# Side-chain substitutions in a minibinder against peroxiredoxin sll1621

The target was sll1621 from Synechocystis sp., a member of the peroxiredoxin family of peroxide-reducing enzymes. Its site combined a helical surface bearing polar and charged side chains with loops rich in acidic residues and prolines. The minibinder, 66 residues long, met this surface with two helices.

Target sequence: MTPERVPSVVFKTRVRDESVPGPNPYRWEDKTTEQIFGGKKVVLFSLPGAFTPTCSSNHLPRYEQLFEEFQALGVDDIICLSVNDAFVMFQWGKQIGADKVKLLPDGNGEFTRKMGMLVEKSNLGFGMRSWRYSMFVNDGKIEKMFIEPEFGDNCPVDPFECSDADTMLAYLKGAEAPGVSEPVKAFVG

Starting design: VDAYYERIIRRFERRLRRLARLLKRARRRVRESGSSADRDEYQRIQNEYYRLKYEYYDFELKYERQ

Co-folded model of the target and the binder:
């Protein structure tokens, strides 16, 4: 059951702080759901893990590439969420060159669990991770979700059919999803 | 609409439909076998499908801005 509103949690994040001496000017900062979503139009996408192939090659880079298109439609933030700690998310963001998309560590999996999207991926040695999905959130209200099919623990495949940036962008423009969003059904038809 | 544009679009769509069929079959094999080899093949086809899909969307976007 998809919730109407984003769940209230506290995210354990690290932020740059120039007052911290030495070569690592960063400190811990708690960020609440209200601080992240309150009063904002947010596109959030969640994925199984930082550094993994589909996430690194396709999902995150496309949202980064299309950031200005979303901004032109009134989106305030684009957020990439994963069940990974803040150190992993930070290094991944550097590797990808993600300057515009904000990387949000859900390292304890609490947001993901309360969203109903926490799944076992022990078939890959990942432990508990997020299912792949995207959503448009307006002042904390979930107005649209695109959840990848075949939801479940230890899914043998990694579907990537509807949570992509192009599908979300089309939705926000009031258009149908791009014409190849369900190509399998079109061919079986 | 430009005949050249339509020809390129139809070529993209044919290639995407073919990859979608291959992806469907690869997905089924993974579900039936659970093997690492079938999982690797599924991922290879999926990456090719999305690379082509992004090329198609970028082509559409570029044409709209002409």
């Amino acid at each position: 059951m998809t919730p109407e509103r984003v769940p209230s949690v506290v995210f354990k994040t690290r932020v740059r702080d120039e007052s911290v001496p030495g070569p690592n000017p960063y400190r811990w900062e708690d960020k609440t759901t209200e601080q992240i979503f309150g009063g904002k139009k947010v596109v959030l996408f969640s994925l199984p893990g930082a550094f993994t192939p589909t996430c690194s090659s396709n999902h995150l880079p496309r949202y980064e590439q299309l950031f200005e298109e979303f901004q032109a439609l009134g989106v305030d933030d684009i957020i990439c969420l994963s069940v990974n700690d803040a150190f992993v998310m930070f290094q991944w963001g550097k590797q990808i060159g993600a300057d515009k998309v904000k990387l949000l560590p859900d390292g304890n999996g609490e947001f993901t669990r309360k969203m109903g999207m926490l799944v076992e991926k022990s078939n890959l040695g990942f432990g508990m991770r997020s299912w792949r999905y995207s959503m448009f959130v307006n002042d904390g209200k979930i107005e649209k979700m695109f959840i990848e099919p075949e939801f479940g623990d230890n899914c043998p495949v990694d579907p990537f059919e509807c949570s992509d940036a192009d599908t979300m962008l089309a939705y926000l423009k009031g258009a149908e999803a791009p014409g190849v969003s369900e190509p399998v059904k079109a061919f079986v038809g | 609409v430009d005949a050249y544009y339509e020809r390129i679009i139809r070529r993209f769509e044919r290639r995407l439909r073919r990859l979608a069929r291959l992806l469907k079959r690869a997905r089924r094999r993974v579900r039936e076998s659970g093997s690492s080899a079938d999982r690797d093949e599924y991922q290879r086809i999926q990456n090719e499908y999305y690379r082509l899909k992004y090329e198609y969307y970028d082509f559409e976007l570029k044409y709209e801005r002409q």

None of these designs was made or assayed, and all structures and outcomes were computed. Each mutant was built on the running best, initially the starting design, and compared with it.

## The acidic loop and its neighbours

The p.Arg31Lys mutant performed about as well in silico as the starting design. In helix 1, the binder's Arg31 had formed a salt bridge with target Glu150. Lysine kept the positive charge, but the mutant could not be placed reliably, so the fate of the bridge was unknown.

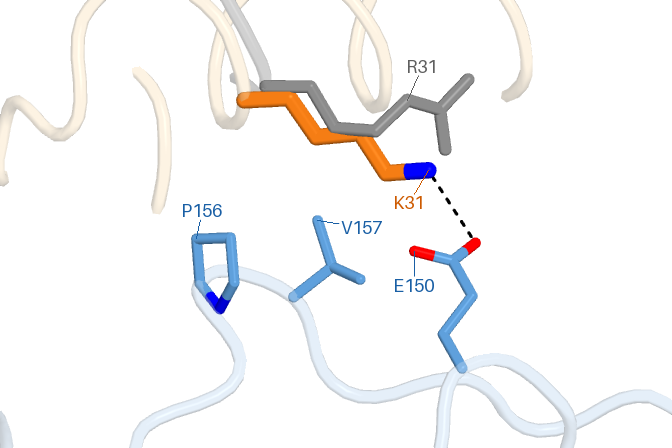
The p.Arg31Lys substitution beside target Glu150, Pro156 and Val157, with the old side chain gray, the new one orange and target residues blue. Throughout, dashed lines are the polar contacts of just the one model drawn; some don't hold up in repeat predictions, and the text doesn't count them.

Combining p.Tyr42Met, p.Gln43Leu and p.Gln46Met in helix 2 left predicted binding essentially unchanged. The binder's Tyr42 and Gln43 had rested against target Val157 and Pro53, respectively, while its Gln46 hydrogen-bonded to the backbone of target Asp158. The replacements were less polar, but no dependable pose showed whether new packing offset that bond.

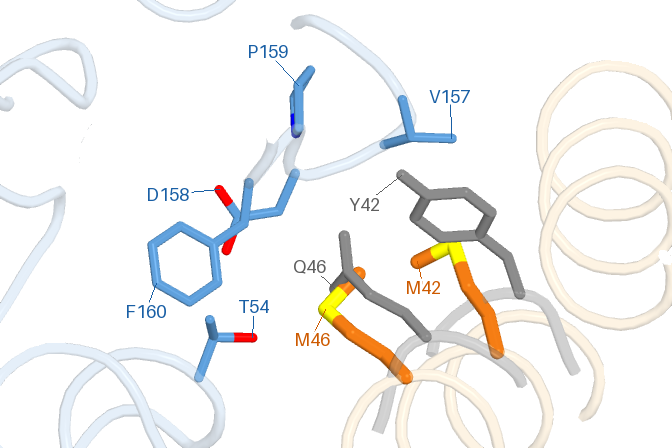
The p.Gln46Met and p.Tyr42Met substitutions with target Val157, Asp158, Pro159 and Phe160.

With p.Lys53Thr, the design was expected to be neither a stronger nor a weaker binder. Lys53 in binder helix 2 had only grazed target Glu161 and Val180, whereas threonine hydrogen-bonded to target Asn58 and touched Pro183. The binder shifted, gaining helix 1 contacts with the target's C-terminal tail while its Arg27 lost salt bridges to target Glu150 and Glu161. These gains and losses may have cancelled.

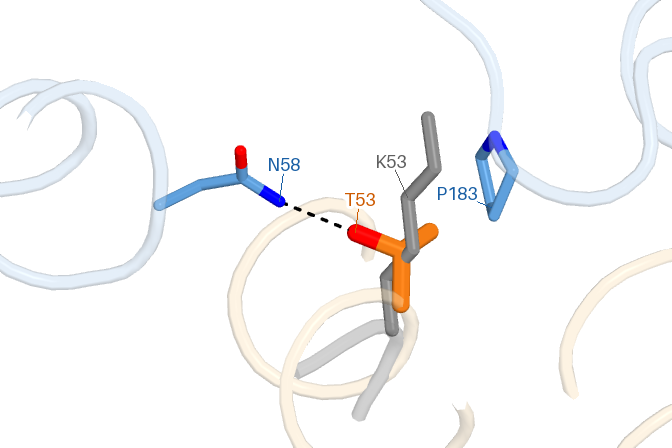
The p.Lys53Thr substitution with target Asn58 and Pro183, the old binder laid onto the new pose.

A mutant carrying p.Gln43Trp, p.Tyr50Trp and p.Lys53Asn underperformed in silico. The binder's Tyr50, midway along helix 2, had packed against target Phe160 and hydrogen-bonded to the backbone of Phe160 and Glu161. Two bulky indole rings may have been hard to accommodate, but the pose was uncertain and no single substitution could be blamed.

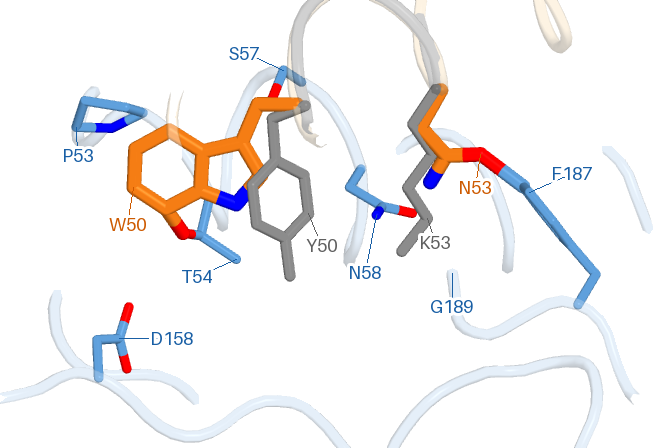
The p.Tyr50Trp and p.Lys53Asn substitutions with target Pro53, Asn58, Asp158 and Phe187, the old binder superimposed on the new pose.

In helix 1, p.Val30Leu made little difference to predicted binding. The binder's Val30 had lain against target Pro156 and Val157, a nonpolar patch in the acidic loop. Leucine offered similar chemistry, although its contacts could not be established.

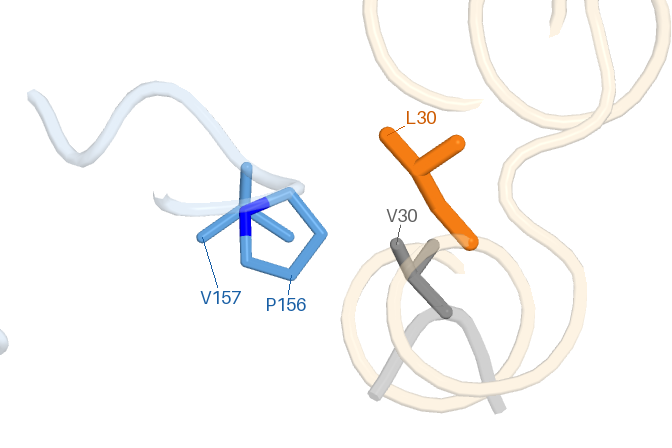
The p.Val30Leu substitution beside target Pro156 and Val157.

## Along helix 2

The p.Tyr56Phe mutant was expected to be a weaker binder. The binder's Tyr56 had made no consistent contact with the target, and the mutant, lacking only a hydroxyl, had no reliable pose. The contacts did not explain this result.

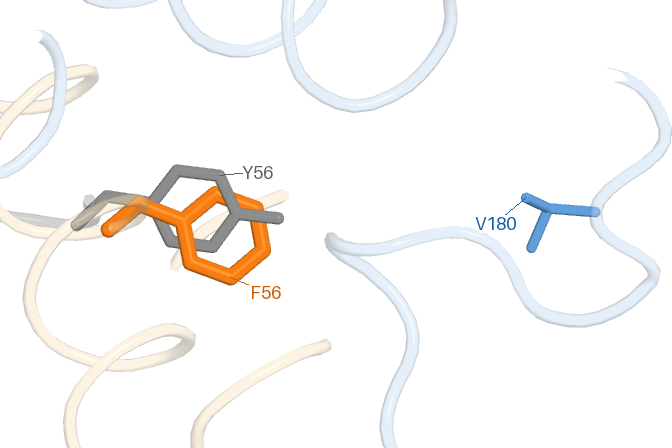
The p.Tyr56Phe substitution with target Val180.

Introducing p.Gln43Ile gave a design roughly level with the running best in silico. Glutamine had touched target Pro53, and the position of isoleucine was uncertain. The outcome suggested that an amide was not required here.

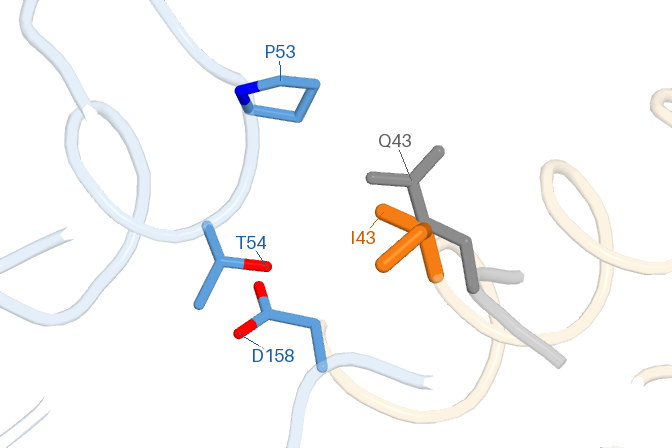
The p.Gln43Ile substitution with target Pro53, Thr54 and Asp158.

The p.Tyr50His mutant outperformed the starting design in silico by a wide margin and became the running best. Histidine kept tyrosine's packing and backbone hydrogen bond at target Phe160, gave up the bond to Glu161 and added contact with Asp164. The pose shifted, bringing binder Leu23 against target Glu161 and binder Arg27 against target Pro149 and Glu150, while binder Gln43 left target Pro53. The smaller ring, still able to hydrogen-bond, probably let both helices settle more favorably on the loop.

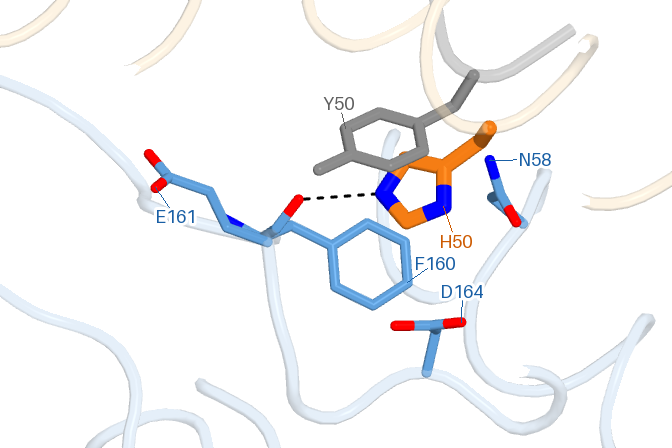
The p.Tyr50His substitution among target Asn58, Phe160, Glu161 and Asp164.

## Around target Phe160 and Glu161

On this new background, p.Leu23Gly was about neutral in silico and was not kept. Removing the helix 1 side chain ended its contact with target Glu161. Elsewhere, binder Gln46 lost its bond to the backbone of target Asp158, but binder Arg17 gained a salt bridge with target Glu176, which may have compensated.

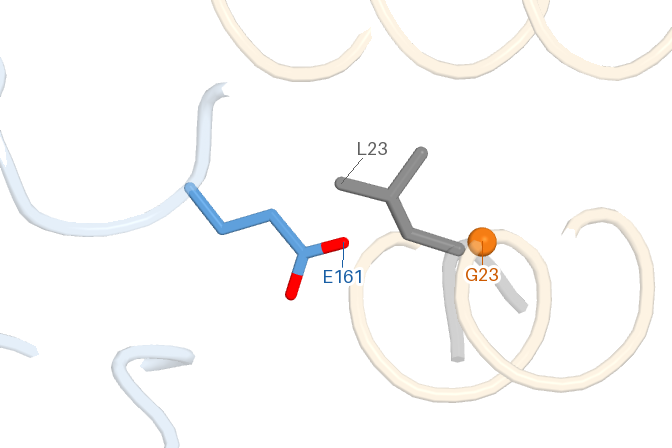
The p.Leu23Gly substitution beside target Glu161.

Together, p.Gln46Val, p.His50Ile and p.Tyr54Trp were expected to make a weaker binder. Much of the packing survived, with valine on target Phe160, isoleucine on Phe160 and Asp164, and tryptophan on Asn58 and Arg62. However, the original side chains' hydrogen bonds to target Asn58 and to the backbone of Asp158 and Phe160 all disappeared. Packing alone seemed a poor replacement, although the cost of each substitution could not be separated.

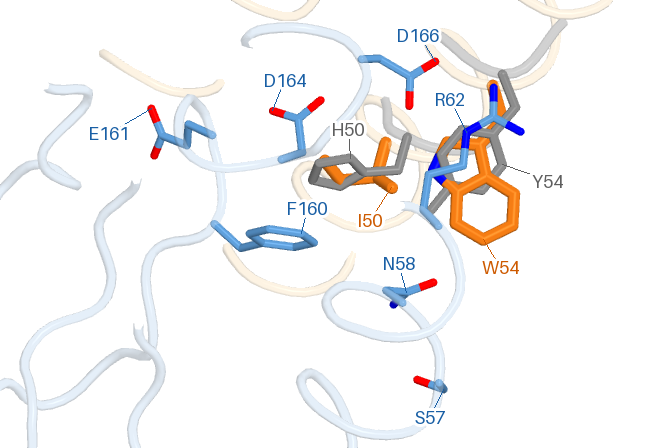
The p.His50Ile and p.Tyr54Trp substitutions with target Asn58, Arg62, Phe160 and Asp164.

The p.Arg27Trp mutant underperformed severely in silico. From helix 1, the binder's Arg27 had formed salt bridges with target Glu150 and Glu161. Tryptophan lay against target Glu150, Cys155, Pro156 and Val157 but had no charge to offer. The salt bridge from binder Arg31 to target Glu150 and the hydrogen bond from binder Tyr42 to target Glu161 also vanished, suggesting that arginine had supported a wider polar network.

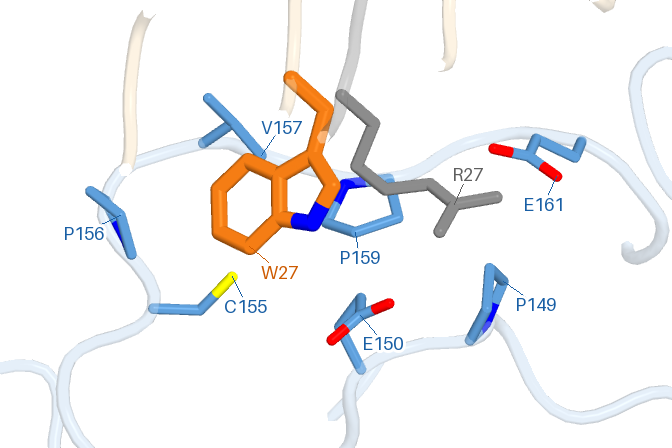
The p.Arg27Trp substitution with target Glu150, Cys155, Pro156, Val157 and Glu161.

With p.His50Tyr, p.Tyr57Glu and p.Asp58Tyr, the design was expected to be a far weaker binder. These helix 2 substitutions restored the less favorable tyrosine at position 50, put a carboxylate where binder Tyr57 had touched the acidic target Asp166, and removed the charge pairing binder Asp58 with target Arg62. Each could have contributed, but they arrived together and yielded no trustworthy pose.

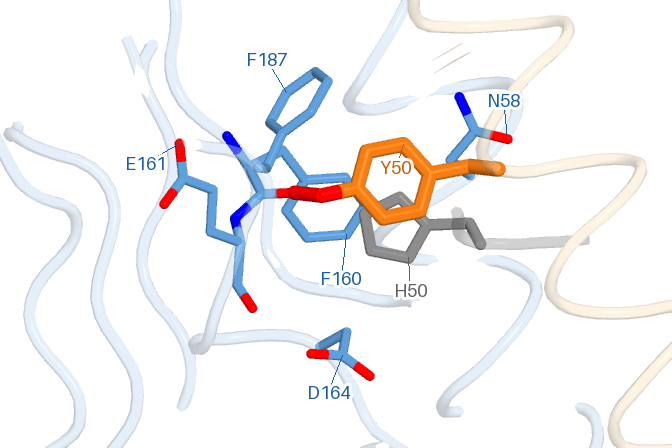
The p.His50Tyr substitution with target Asn58, Phe160, Glu161 and Asp164.

## The target's helical surface and the rim of the site

The p.Tyr54His mutant outperformed the running best in silico and replaced it. Like tyrosine, histidine at this helix 2 position hydrogen-bonded to target Asn58 and leaned on Arg62, though it no longer reached Asp166. The binder's His50 also gained contact with target Asn58. A compact polar ring may have allowed a closer fit around that asparagine.

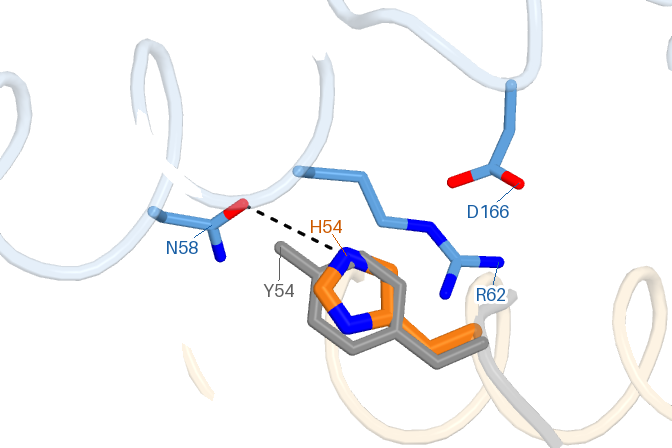
The p.Tyr54His substitution with target Asn58, Arg62 and Asp166.

The combination of p.Val30Ala, p.Glu60Val and p.Arg65Lys was expected to give a slightly stronger binder, and all three were carried forward. Alanine only brushed target Pro156 and Val157, where valine had packed. In binder helix 2, position 60 made no lasting contact before or after, and Lys65 preserved the salt bridge with target Glu69. New packing of binder Arg27 on target Pro159, and of binder Arg31 on target Glu150 and Pro156, may have helped, but no one substitution could be credited.

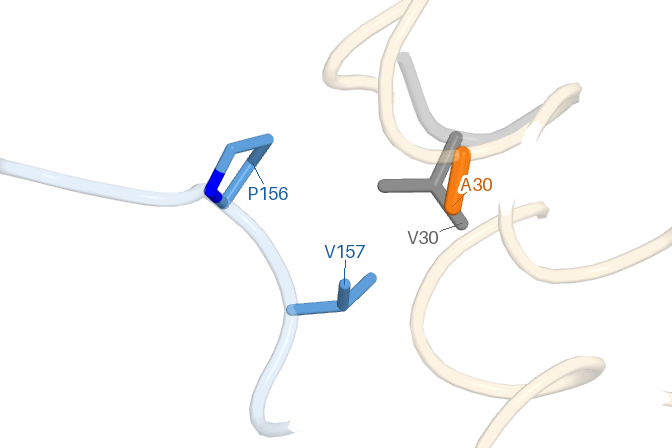
The p.Val30Ala substitution beside target Pro156 and Val157.

The p.Arg31Val mutant roughly matched the running best in silico and was not retained. Valine still touched target Glu150 but lost arginine's salt bridge to it and its contact with target Pro156. That bridge appeared dispensable, perhaps because of new contacts such as binder Arg39 on target Val157.

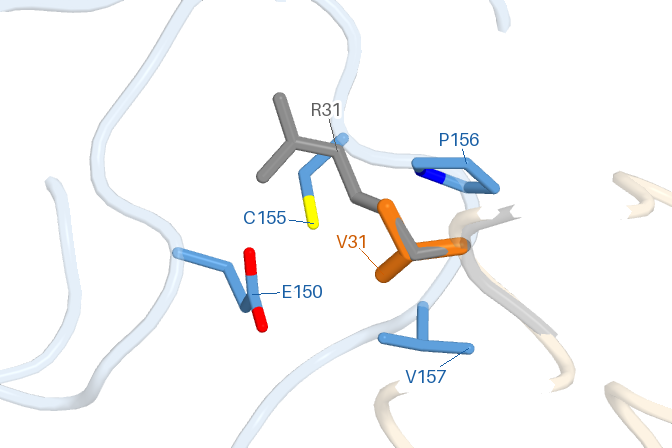
The p.Arg31Val substitution with target Glu150, Cys155, Pro156 and Val157.

## The interface as a whole

The best design overall carried p.Val30Ala, p.Tyr50His, p.Tyr54His, p.Glu60Val and p.Arg65Lys. It far outperformed the starting design in silico, and its interface was predicted with confidence.

Final design: VDAYYERIIRRFERRLRRLARLLKRARRRARESGSSADRDEYQRIQNEYHRLKHEYYDFVLKYEKQ

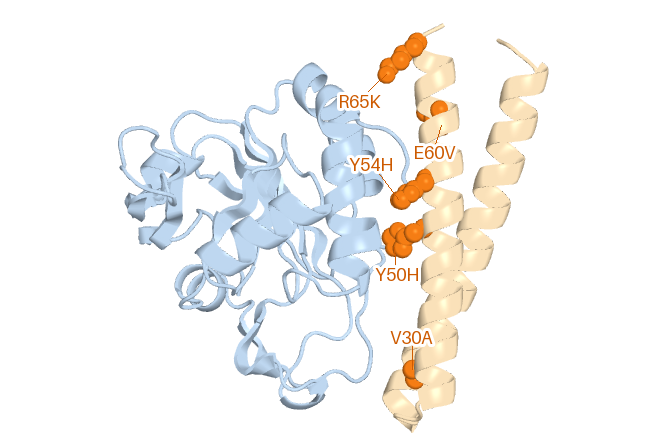
The final complex, with the target pale blue, the binder pale orange and side chains that differ from the start as orange spheres.

The predictions favored compact, hydrogen-bonding rings on binder helix 2: histidine at position 50, against target Phe160 and Asp164, and at position 54, against target Asn58 and Arg62. On helix 1 they favored arginine at position 27, bridging target Glu150 and Glu161. Binder Tyr42 and Gln46 added hydrogen bonds to the same loop, while binder Lys53, Asp58, Glu64 and Lys65 paired with target Asp164, Arg62, Lys173 and Glu69, respectively, although the individual worth of these contacts was not established.

Binder positions 23, 30, 31 and 43 tolerated change. The predictions argued against replacing binder Arg27 with a bulky neutral ring and, for unclear reasons, against removing the hydroxyl of binder Tyr56. On the less direct evidence of combined substitutions, they also disfavored tryptophan at positions 50 and 54, and trading the hydrogen bonds and matched charges of helix 2 for packing alone.